# Nanobody design against a bacterial CBS domain-containing protein

The starting design was a 121-residue nanobody (VHH) directed at a bacterial CBS domain-containing protein. All structures and outcomes here are model predictions, untested by experiment.

Target sequence: MGGYDAAAIRQLVEHSAAAGTLDRQNHEALAGALDLQTLTLGDLLPQGQHPVKVAPDADVEAVQNAAACSGHLRILVQPDHTPESVPGVVHVRDTLTMEPSAPIQPLIQQALTLPSTTPLHEALASMRRNSRQLAAVTQDNRFTGVVTLTDVLRGVLPRAA

Starting nanobody: QVQLVESGGGSVQAGGSLRLSCAASGYTDYIPFMAWFRQAPGKGDERVAVIRRYNGDTNYADSVKGRFTISQDNAKNTVYLQMNSLKPEDTALYYCASLSIPPGRPLETNWGQGTQVTVSS

The predicted pose of the binder on its target:
């Protein structure tokens, strides 16, 4: 079991509570309130997230502008009128030899898509197996946000002692 | 950082109801879980109710199932505890907690100061 071990943390919190004193400043105390073995991709998404995206009929210049403004190298592609549809992805690197007005459709790659209920260790395995640094997250088959491999790794690693 | 402020405590006769609120402020974007705990006089802390904010999943202590309901208003970053059919053994300091998983920062827990609930027979 790599990284974050929710069962061990729960036992520490429950031991402290059984001793009749729960240190309210102790950040592990809440682990006993929840089963941290069940941390999932949905738990990593910020409330009210609005990812940077372009429309599928956009041109190369639109993707390059979105990347420059956001600092992201991977830009989501999604129709404006269907914000819950699973997006595609364009990597800015793939636009560098193209005319600014060229359409982006040939560059759109399918996003790795994972349900919000996916446990973090499973998400890590899937992203590594598919060589993907970014995954689209869905809830009830509707797109709800993105996570990076870095986000997932931070969620599975133990807290620094 | 996240600050938690409880309200809604007070005194009530057995069989009565109260609604507690816990408002979160500060850096609230990455709080996947919020919970209510209570501490009765002379007893240890008890986990009362938990909500997973992204999907609304809840969990309750056996002692309060069917009588207490946790809910949330994400627009206000607030969770509530509706307490019905109150009993004298529900008398306690009720406090809320949050778990935060901010990107690039350590996991953080935050605790409110609590609000007193007293149930007289």
């Amino acid at each position: 079991m790599g990284g974050y071990d929710a069962a061990a943390i729960r036992q520490l919190v429950e031991h402290s509570a059984a001793a009749g004193t729960l240190d309210r400043q102790n950040h592990e105390a809440l682990a006993g309130a929840l089963d941290l073995q069940t941390l999932t991709l949905g738990d990593l998404l910020p409330q009210g997230q609005h990812p940077v995206k372009v429309a599928p009929d956009a041109d190369v210049e639109a993707v390059q502008n979105a990347a420059a403004c956001s600092g992201h190298l991977r830009i989501l592609v999604q129709p404006d009128h269907t914000p819950e549809s699973v997006p595609g992805v364009v990597h800015v690197r793939d636009t560098l030899t193209m005319e600014p007005s060229a359409p982006i459709q040939p560059l759109i790659q399918q996003a790795l898509t994972l349900p919000s209920t996916t446990p973090l260790h499973e998400a890590l395995a899937s992203m590594r197996r598919n060589s993907r640094q970014l995954a689209a997250v869905t809830q009830d088959n509707r797109f709800t946000g993105v996570v990076t491999l870095t986000d997932v790794l931070r969620g599975v690693l133990p807290r620094a002692a | 950082q996240v600050q938690l402020v409880e309200s809604g405590g007070g005194s009530v006769q057995a069989g009565g109801s109260l609604r507690l609120s816990c408002a979160a402020s500060g850096y609230t974007d990455y709080i996947p879980f919020m919970a209510w705990f209570r501490q009765a006089p002379g007893k240890g802390d008890e986990r009362v109710a938990v909500i997973r904010r992204y999907n609304g999943d809840t969990n309750y202590a056996d002692s309060v199932k069917g009588r207490f309901t946790i809910s949330q208003d994400n627009a206000k970053n607030t969770v509530y505890l509706q307490m019905n059919s109150l009993k004298p053994e529900d008398t306690a300091l009720y406090y809320c907690a949050s778990l935060s998983i901010p990107p690039g920062r350590p996991l953080e827990t935050n605790w409110g100061q609590g609000t007193q609930v007293t149930v007289s027979s």

Numbering runs sequentially along each chain, not by an antibody scheme.

The binder sat on the target through both its loops and its framework. Framework residues F37 and W111 covered a largely hydrophobic patch around target L22, L30 and A33. In CDR1, F33 lay against target L34, L39 and D43, while D29 shared a backbone hydrogen bond with target Q47. From CDR2, R52 formed a salt bridge with target D43, and Y54 reached target T40 and S116. CDR3 touched target Y4 through L107, and target H27 and L30 through T109.

Each candidate was compared with the parent sequence, meaning the best design up to that point.

## 1. R53Q

With R53Q, the binder was predicted to hold the target far less firmly. In CDR2, R53 had only grazed target Q47, yet the candidate could not be placed with confidence. That faint contact did not explain the loss; the arginine may have supported the loop's shape or charge.

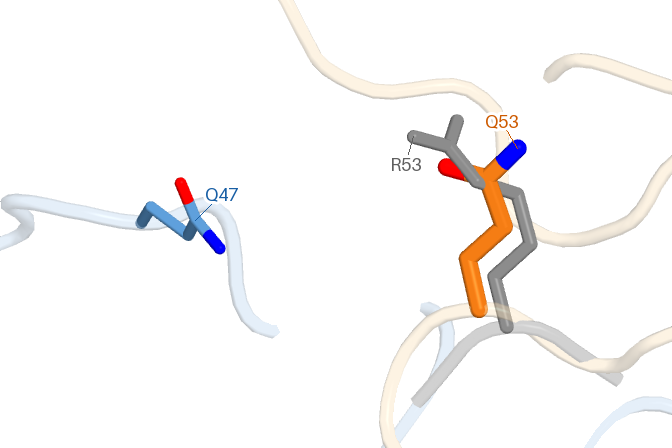
Binder R53Q beside target Q47, with the old side chain gray, the new one orange and target residues blue. Here and below, any dashes link polar atoms that lie close in one sampled model; the text follows the consensus of the predictions, so the two can differ.

## 2. D29R and G104E

On a quick pass, D29R with G104E seemed binding-neutral in the model, and neither was kept. The pose shifted, but CDR1 position 29 retained its backbone hydrogen bond to target Q47, a bond that needs no particular side chain, and added packing on target P46. In CDR3, E104 hydrogen-bonded through its backbone to target R154, which glycine had hardly reached.

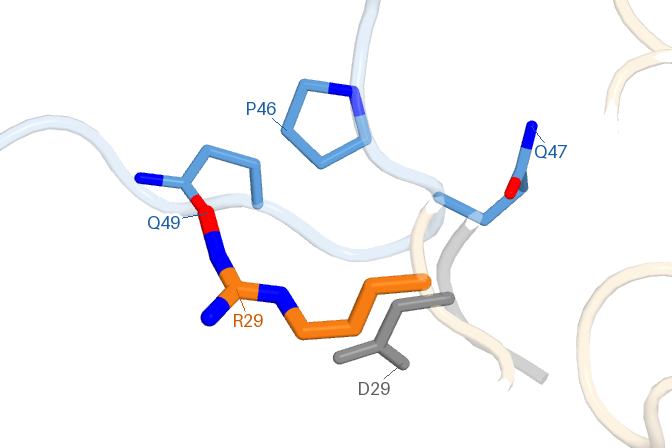
Binder D29R with target P46, Q47 and Q49.

## 3. Y54H

Engineered into the parent sequence, Y54H loosened predicted binding. The CDR2 tyrosine had hydrogen-bonded to target T40 and the S116 backbone while packing on target G42, D43, S116 and Q139. Histidine gave no reliable pose, perhaps because its shorter ring could not span those partners.

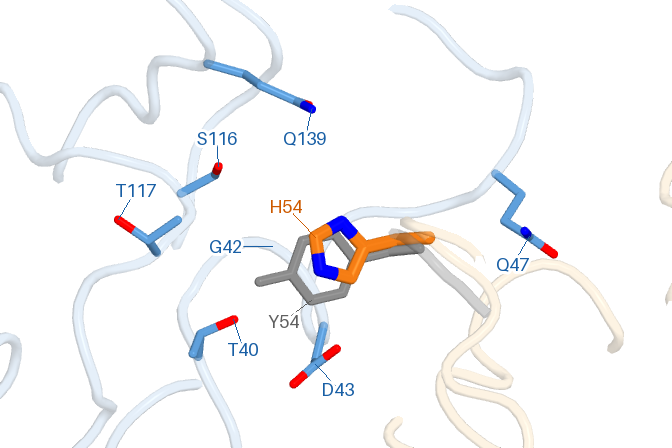
Binder Y54H among target T40, G42, D43, S116 and Q139.

## 4. Y54S and P106E

Versus the parent sequence, Y54S with P106E was computed to bind far worse, and its placement was uncertain. Serine offered a hydroxyl without the tyrosine's reach or packing surface. Binder P106, in CDR3, had no consistent target contact, but its replacement could also have contributed.

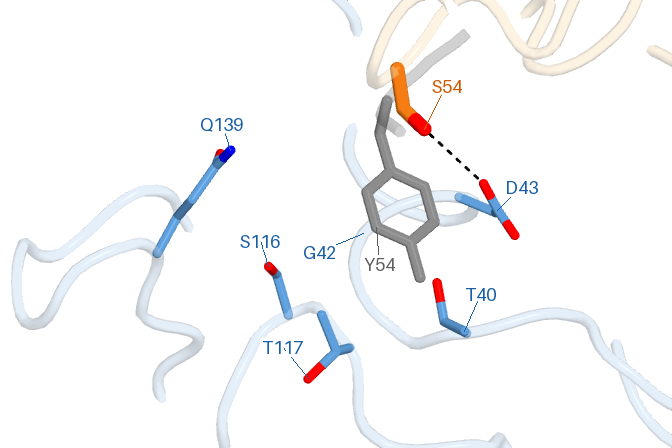
Binder Y54S near target T40, D43, S116 and Q139.

## 5. L107F and T109P

The L107F and T109P candidate showed stronger predicted binding than the parent sequence and replaced it. In CDR3, position 107 traded packing on target Y4 for packing on target R159, whose flat guanidinium group can suit an aromatic neighbor. P109 kept threonine's contacts with target H27 and L30 and may have stiffened the loop. Neither substitution was tested alone.

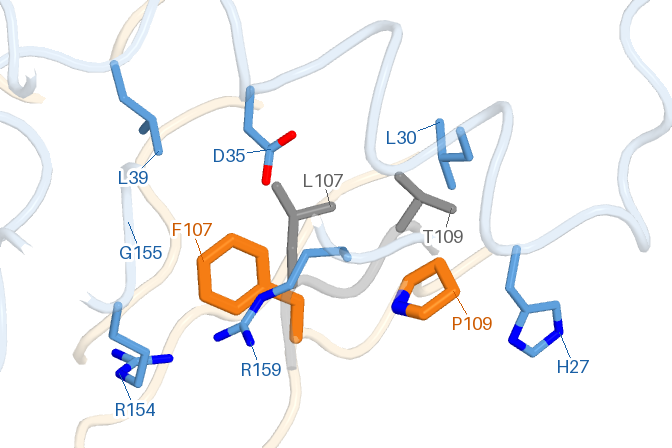
Binder L107F and T109P with target H27, L30 and R159.

## 6. V50Y and R52H

Between the parent sequence and the V50Y and R52H candidate, the better predicted binder was by far the parent. In CDR2, V50 had rested on target L34, while R52 had bonded to the target T38 backbone and paired with target D43. No dependable pose emerged. Tyrosine may have crowded the leucine, and the shorter, mostly neutral histidine was a poor prospect for the salt bridge.

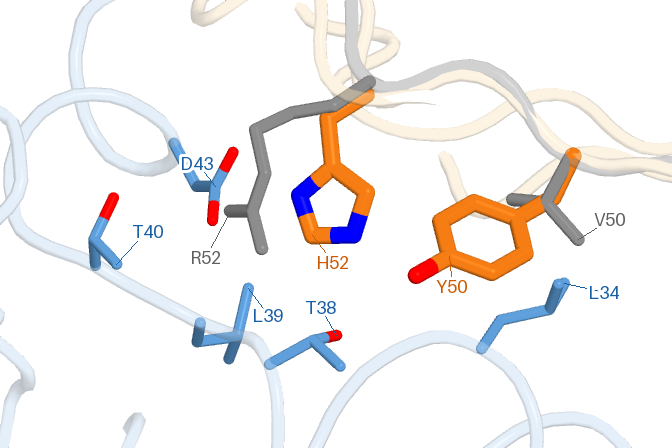
Binder V50Y and R52H laid onto the earlier design's pose, near target L34, T38 and D43.

## 7. F33Y and R52T

With F33Y and R52T, the binder's modelled hold on the target was much weaker, and the pose was unresolved. Binder F33 had packed on target L34, a greasy setting for an added hydroxyl. Threonine also lacked the length and charge that R52 had brought to target T38 and D43. Either change could have been responsible.

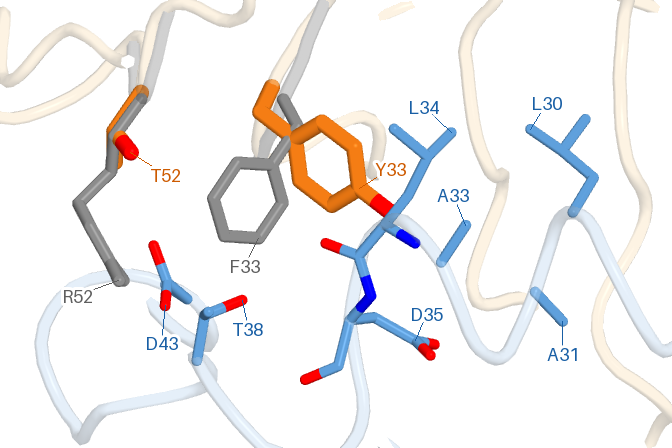
Binder F33Y and R52T laid onto the earlier design's pose, near target L34, T38 and D43.

## 8. P103W

At first look, P103W appeared to hurt predicted binding. This CDR3 proline had only brushed target D151 and R154, whereas tryptophan packed on R154. Binder F37 gained target L34 and binder F107 gained target L39, but binder F33 lost L34. The bulky ring may have disturbed the fit while offering the acidic D151 no charged partner.

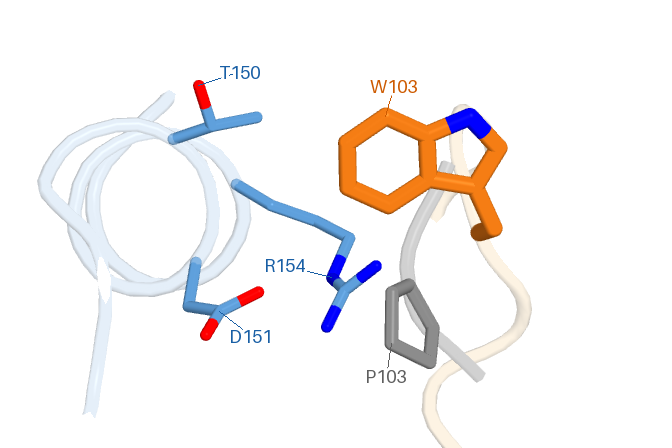
Binder P103W beside target D151 and R154.

## 9. R52T and P109Y

Introduced into the parent sequence, R52T and P109Y sharply loosened predicted binding and left no trustworthy pose. Threonine again removed the binder's charged partner for target D43. Tyrosine may also have been too large where proline had sat against target H27 and L30, though the pairing obscured its own effect.

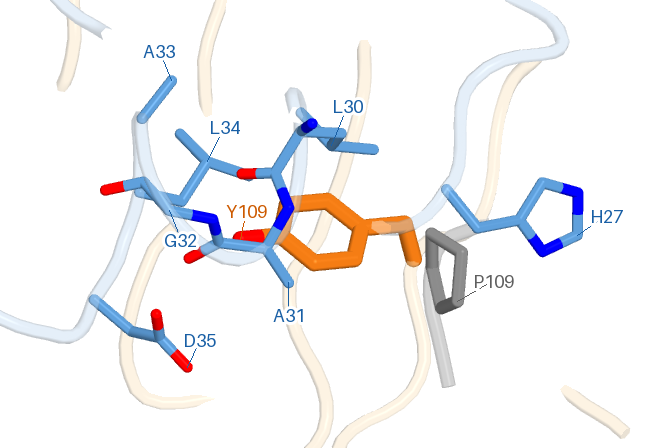
Binder P109Y laid onto the earlier design's pose, near target H27, L30 and A31.

## 10. P32A

Against the parent sequence, P32A was predicted to bind better and was carried forward. Both residues packed on target D43, so the visible gains lay elsewhere: binder R52 added packing on D43, binder I101 met target L39, and the binder N74 backbone bonded to target Q47. Removing the proline may have let CDR1 and its neighbors settle more closely.

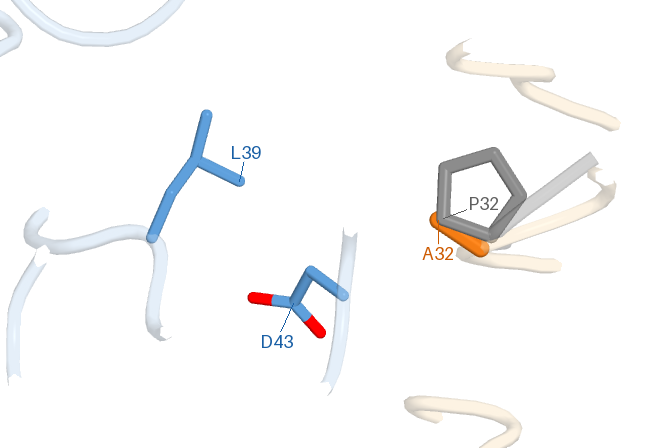
Binder P32A with target L39 and D43.

## 11. P102L and G104R

For the P102L and G104R candidate, computed binding was weaker than that of the parent sequence. CDR3 position 102 had no persistent contact either way. Glycine at 104 had skimmed target D151 and R154, while arginine skimmed only R154, and binder N74 lost its bond to target Q47. Altered loop geometry or repulsion between the arginines was plausible, but the contacts settled little.

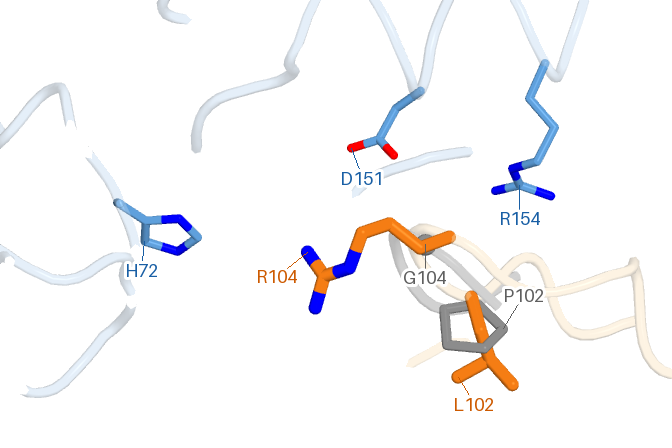
Binder P102L and G104R near target H72, D151 and R154.

## 12. R52K and Y54N

Of the parent sequence and the R52K and Y54N candidate, the model strongly favored the parent for binding and could not confidently dock the candidate. Lysine kept the charge but lacked arginine's forked head, which had served both target T38 and D43. Asparagine could hydrogen-bond but had no ring to lay on target G42, D43 and S116. Their separate costs remained unknown.

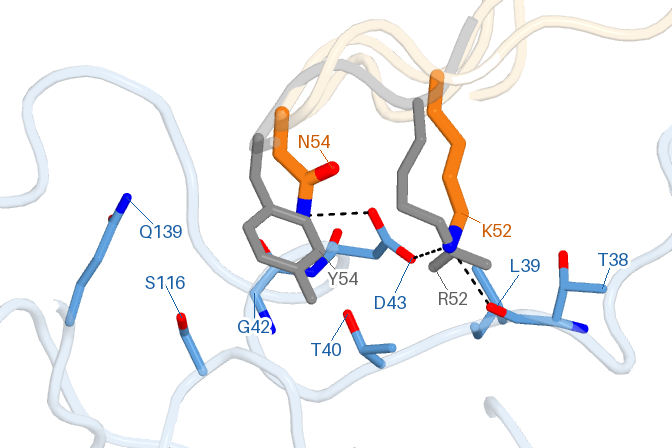
Binder R52K and Y54N with target T38, T40, D43 and S116.

## 13. I101T

With I101T, the binder was expected to hold the target about as firmly, and the parent sequence stayed. In a shifted pose, this CDR3 position exchanged packing on target L39 for packing on target L44 and a hydrogen bond to the target D43 backbone. Binder F107 gained target G155, while binder Y54 lost its backbone bond to target Q139. The trades apparently balanced.

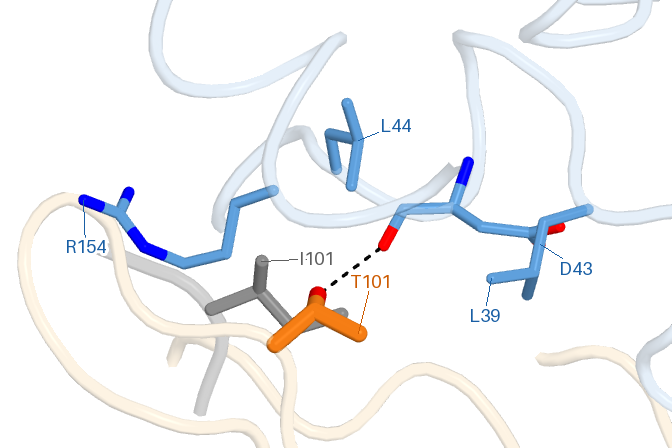
Binder I101T among target L39, D43 and L44.

## 14. I101Y and P103R

On a quick comparison, I101Y with P103R seemed to help predicted binding, and the candidate became the parent sequence. Y101 kept target L39 and extended to target H27 and L44. R103 turned a marginal contact into a salt bridge with target D151 and hydrogen bonds to the target L44 and V146 backbones, a natural role for a long, positively charged donor.

Elsewhere, binder D45 and Y95 formed polar contacts with target R24, binder A35 met target L34, and binder F107 left target L39. The gain belonged to the pair.

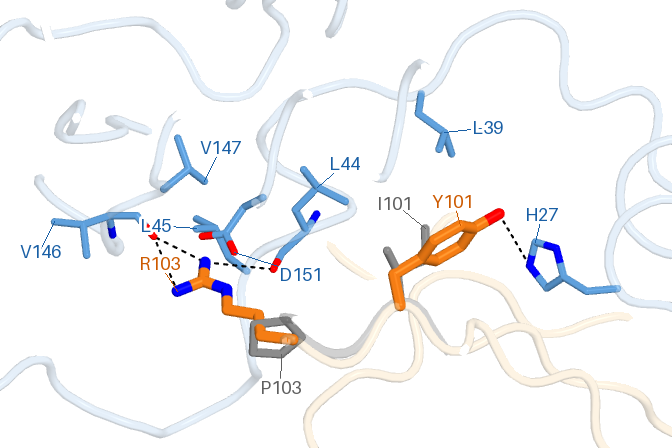
Binder I101Y and P103R with target H27, L39, L44, V146 and D151.

## 15. P106G

Built into the parent sequence, P106G greatly loosened predicted binding. The proline had lightly touched target R154, and glycine only grazed target R159. Binder Y101 gained contacts with target D151 and R154, and binder R47 with target A33. However, binder A35, D45 and L99 lost contacts with target L34, L22 and H27, respectively. These scattered changes suggested that proline had held CDR3 in shape.

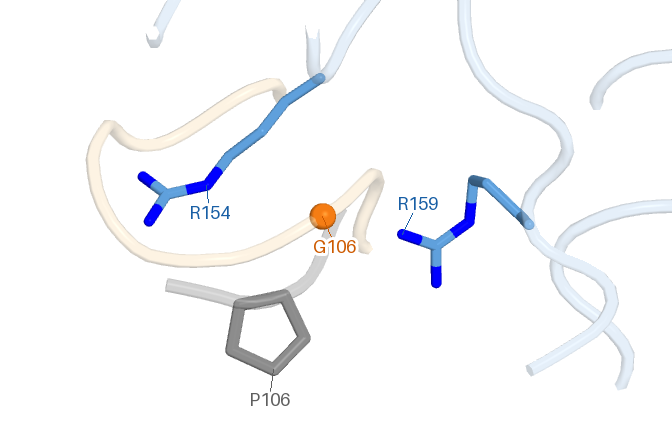
Binder P106G near target R154 and R159.

## 16. A32P and R53I

Compared with the parent sequence, A32P with R53I was modelled to bind far worse, with no convincing pose. It restored the less favorable proline beside target D43 and removed the binder arginine that skimmed target Q47. The result echoed R53Q, although the reversion prevented blaming isoleucine alone.

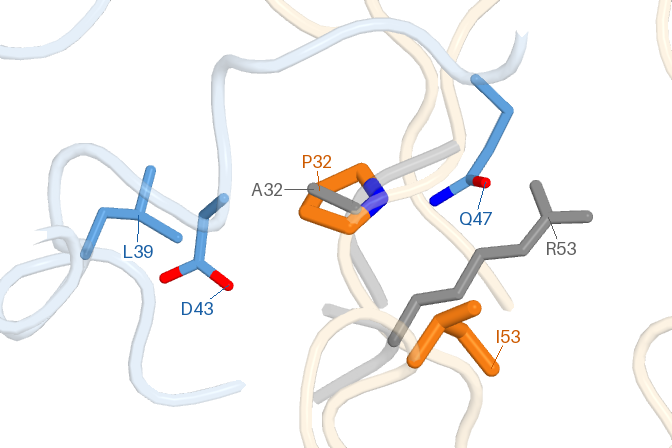
Binder A32P and R53I with target L39, D43 and Q47.

## 17. R103Q

The R103Q candidate's predicted binding was weaker than that of the parent sequence. Glutamine still packed on target D151 but lost the salt bridge and the bonds to the target L44 and V146 backbones. Binder D45 also lost its bond to the target L22 backbone. This single substitution supported a role for arginine's charge and reach.

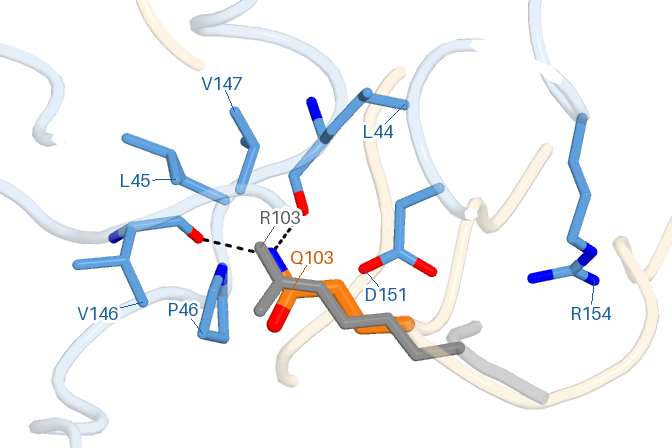
Binder R103Q with target L44, V146 and D151.

## The resulting design

The best design was candidate 14, carrying P32A, I101Y, P103R, L107F and T109P. It had a confidently modelled interface and was predicted to bind far better than the starting design.

Final nanobody: QVQLVESGGGSVQAGGSLRLSCAASGYTDYIAFMAWFRQAPGKGDERVAVIRRYNGDTNYADSVKGRFTISQDNAKNTVYLQMNSLKPEDTALYYCASLSYPRGRPFEPNWGQGTQVTVSS

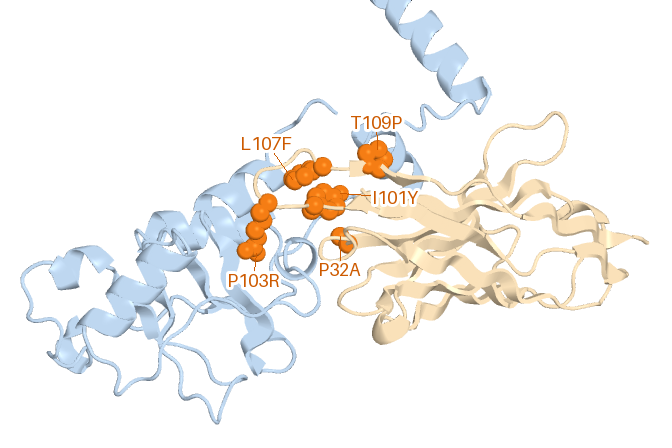
The whole final complex, with the target pale blue, the binder pale orange and side chains that differ from the start as orange spheres.

## What the target wants

The predictions favored two binder arginines that each paired with an aspartate and bonded to nearby backbone: R52 at target D43 and T38, and R103 at target D151, L44 and V146. Arginine's advantage was isolated at 103, whereas R52 was only ever replaced alongside another residue. Position 54 favored tyrosine, with a ring for packing and the reach to bond to target T40 and S116.

Between these polar sites and the framework, the models favored nonpolar cover. Binder F33 and Y101 lay on target L39, while binder F37, L99, P109 and W111 surrounded target L30, and binder V50 met target L34. Binder F107 ended against target H27 and R154, and binder D45 and Y95 engaged target R24.

Residues with little direct contact mattered too. The predictions favored keeping binder R53 and P106, and preferred alanine to proline at 32. They argued against smaller residues at 52 and 54, and against tryptophan or glutamine at 103. Binder positions 29 and 101 looked more tolerant of change.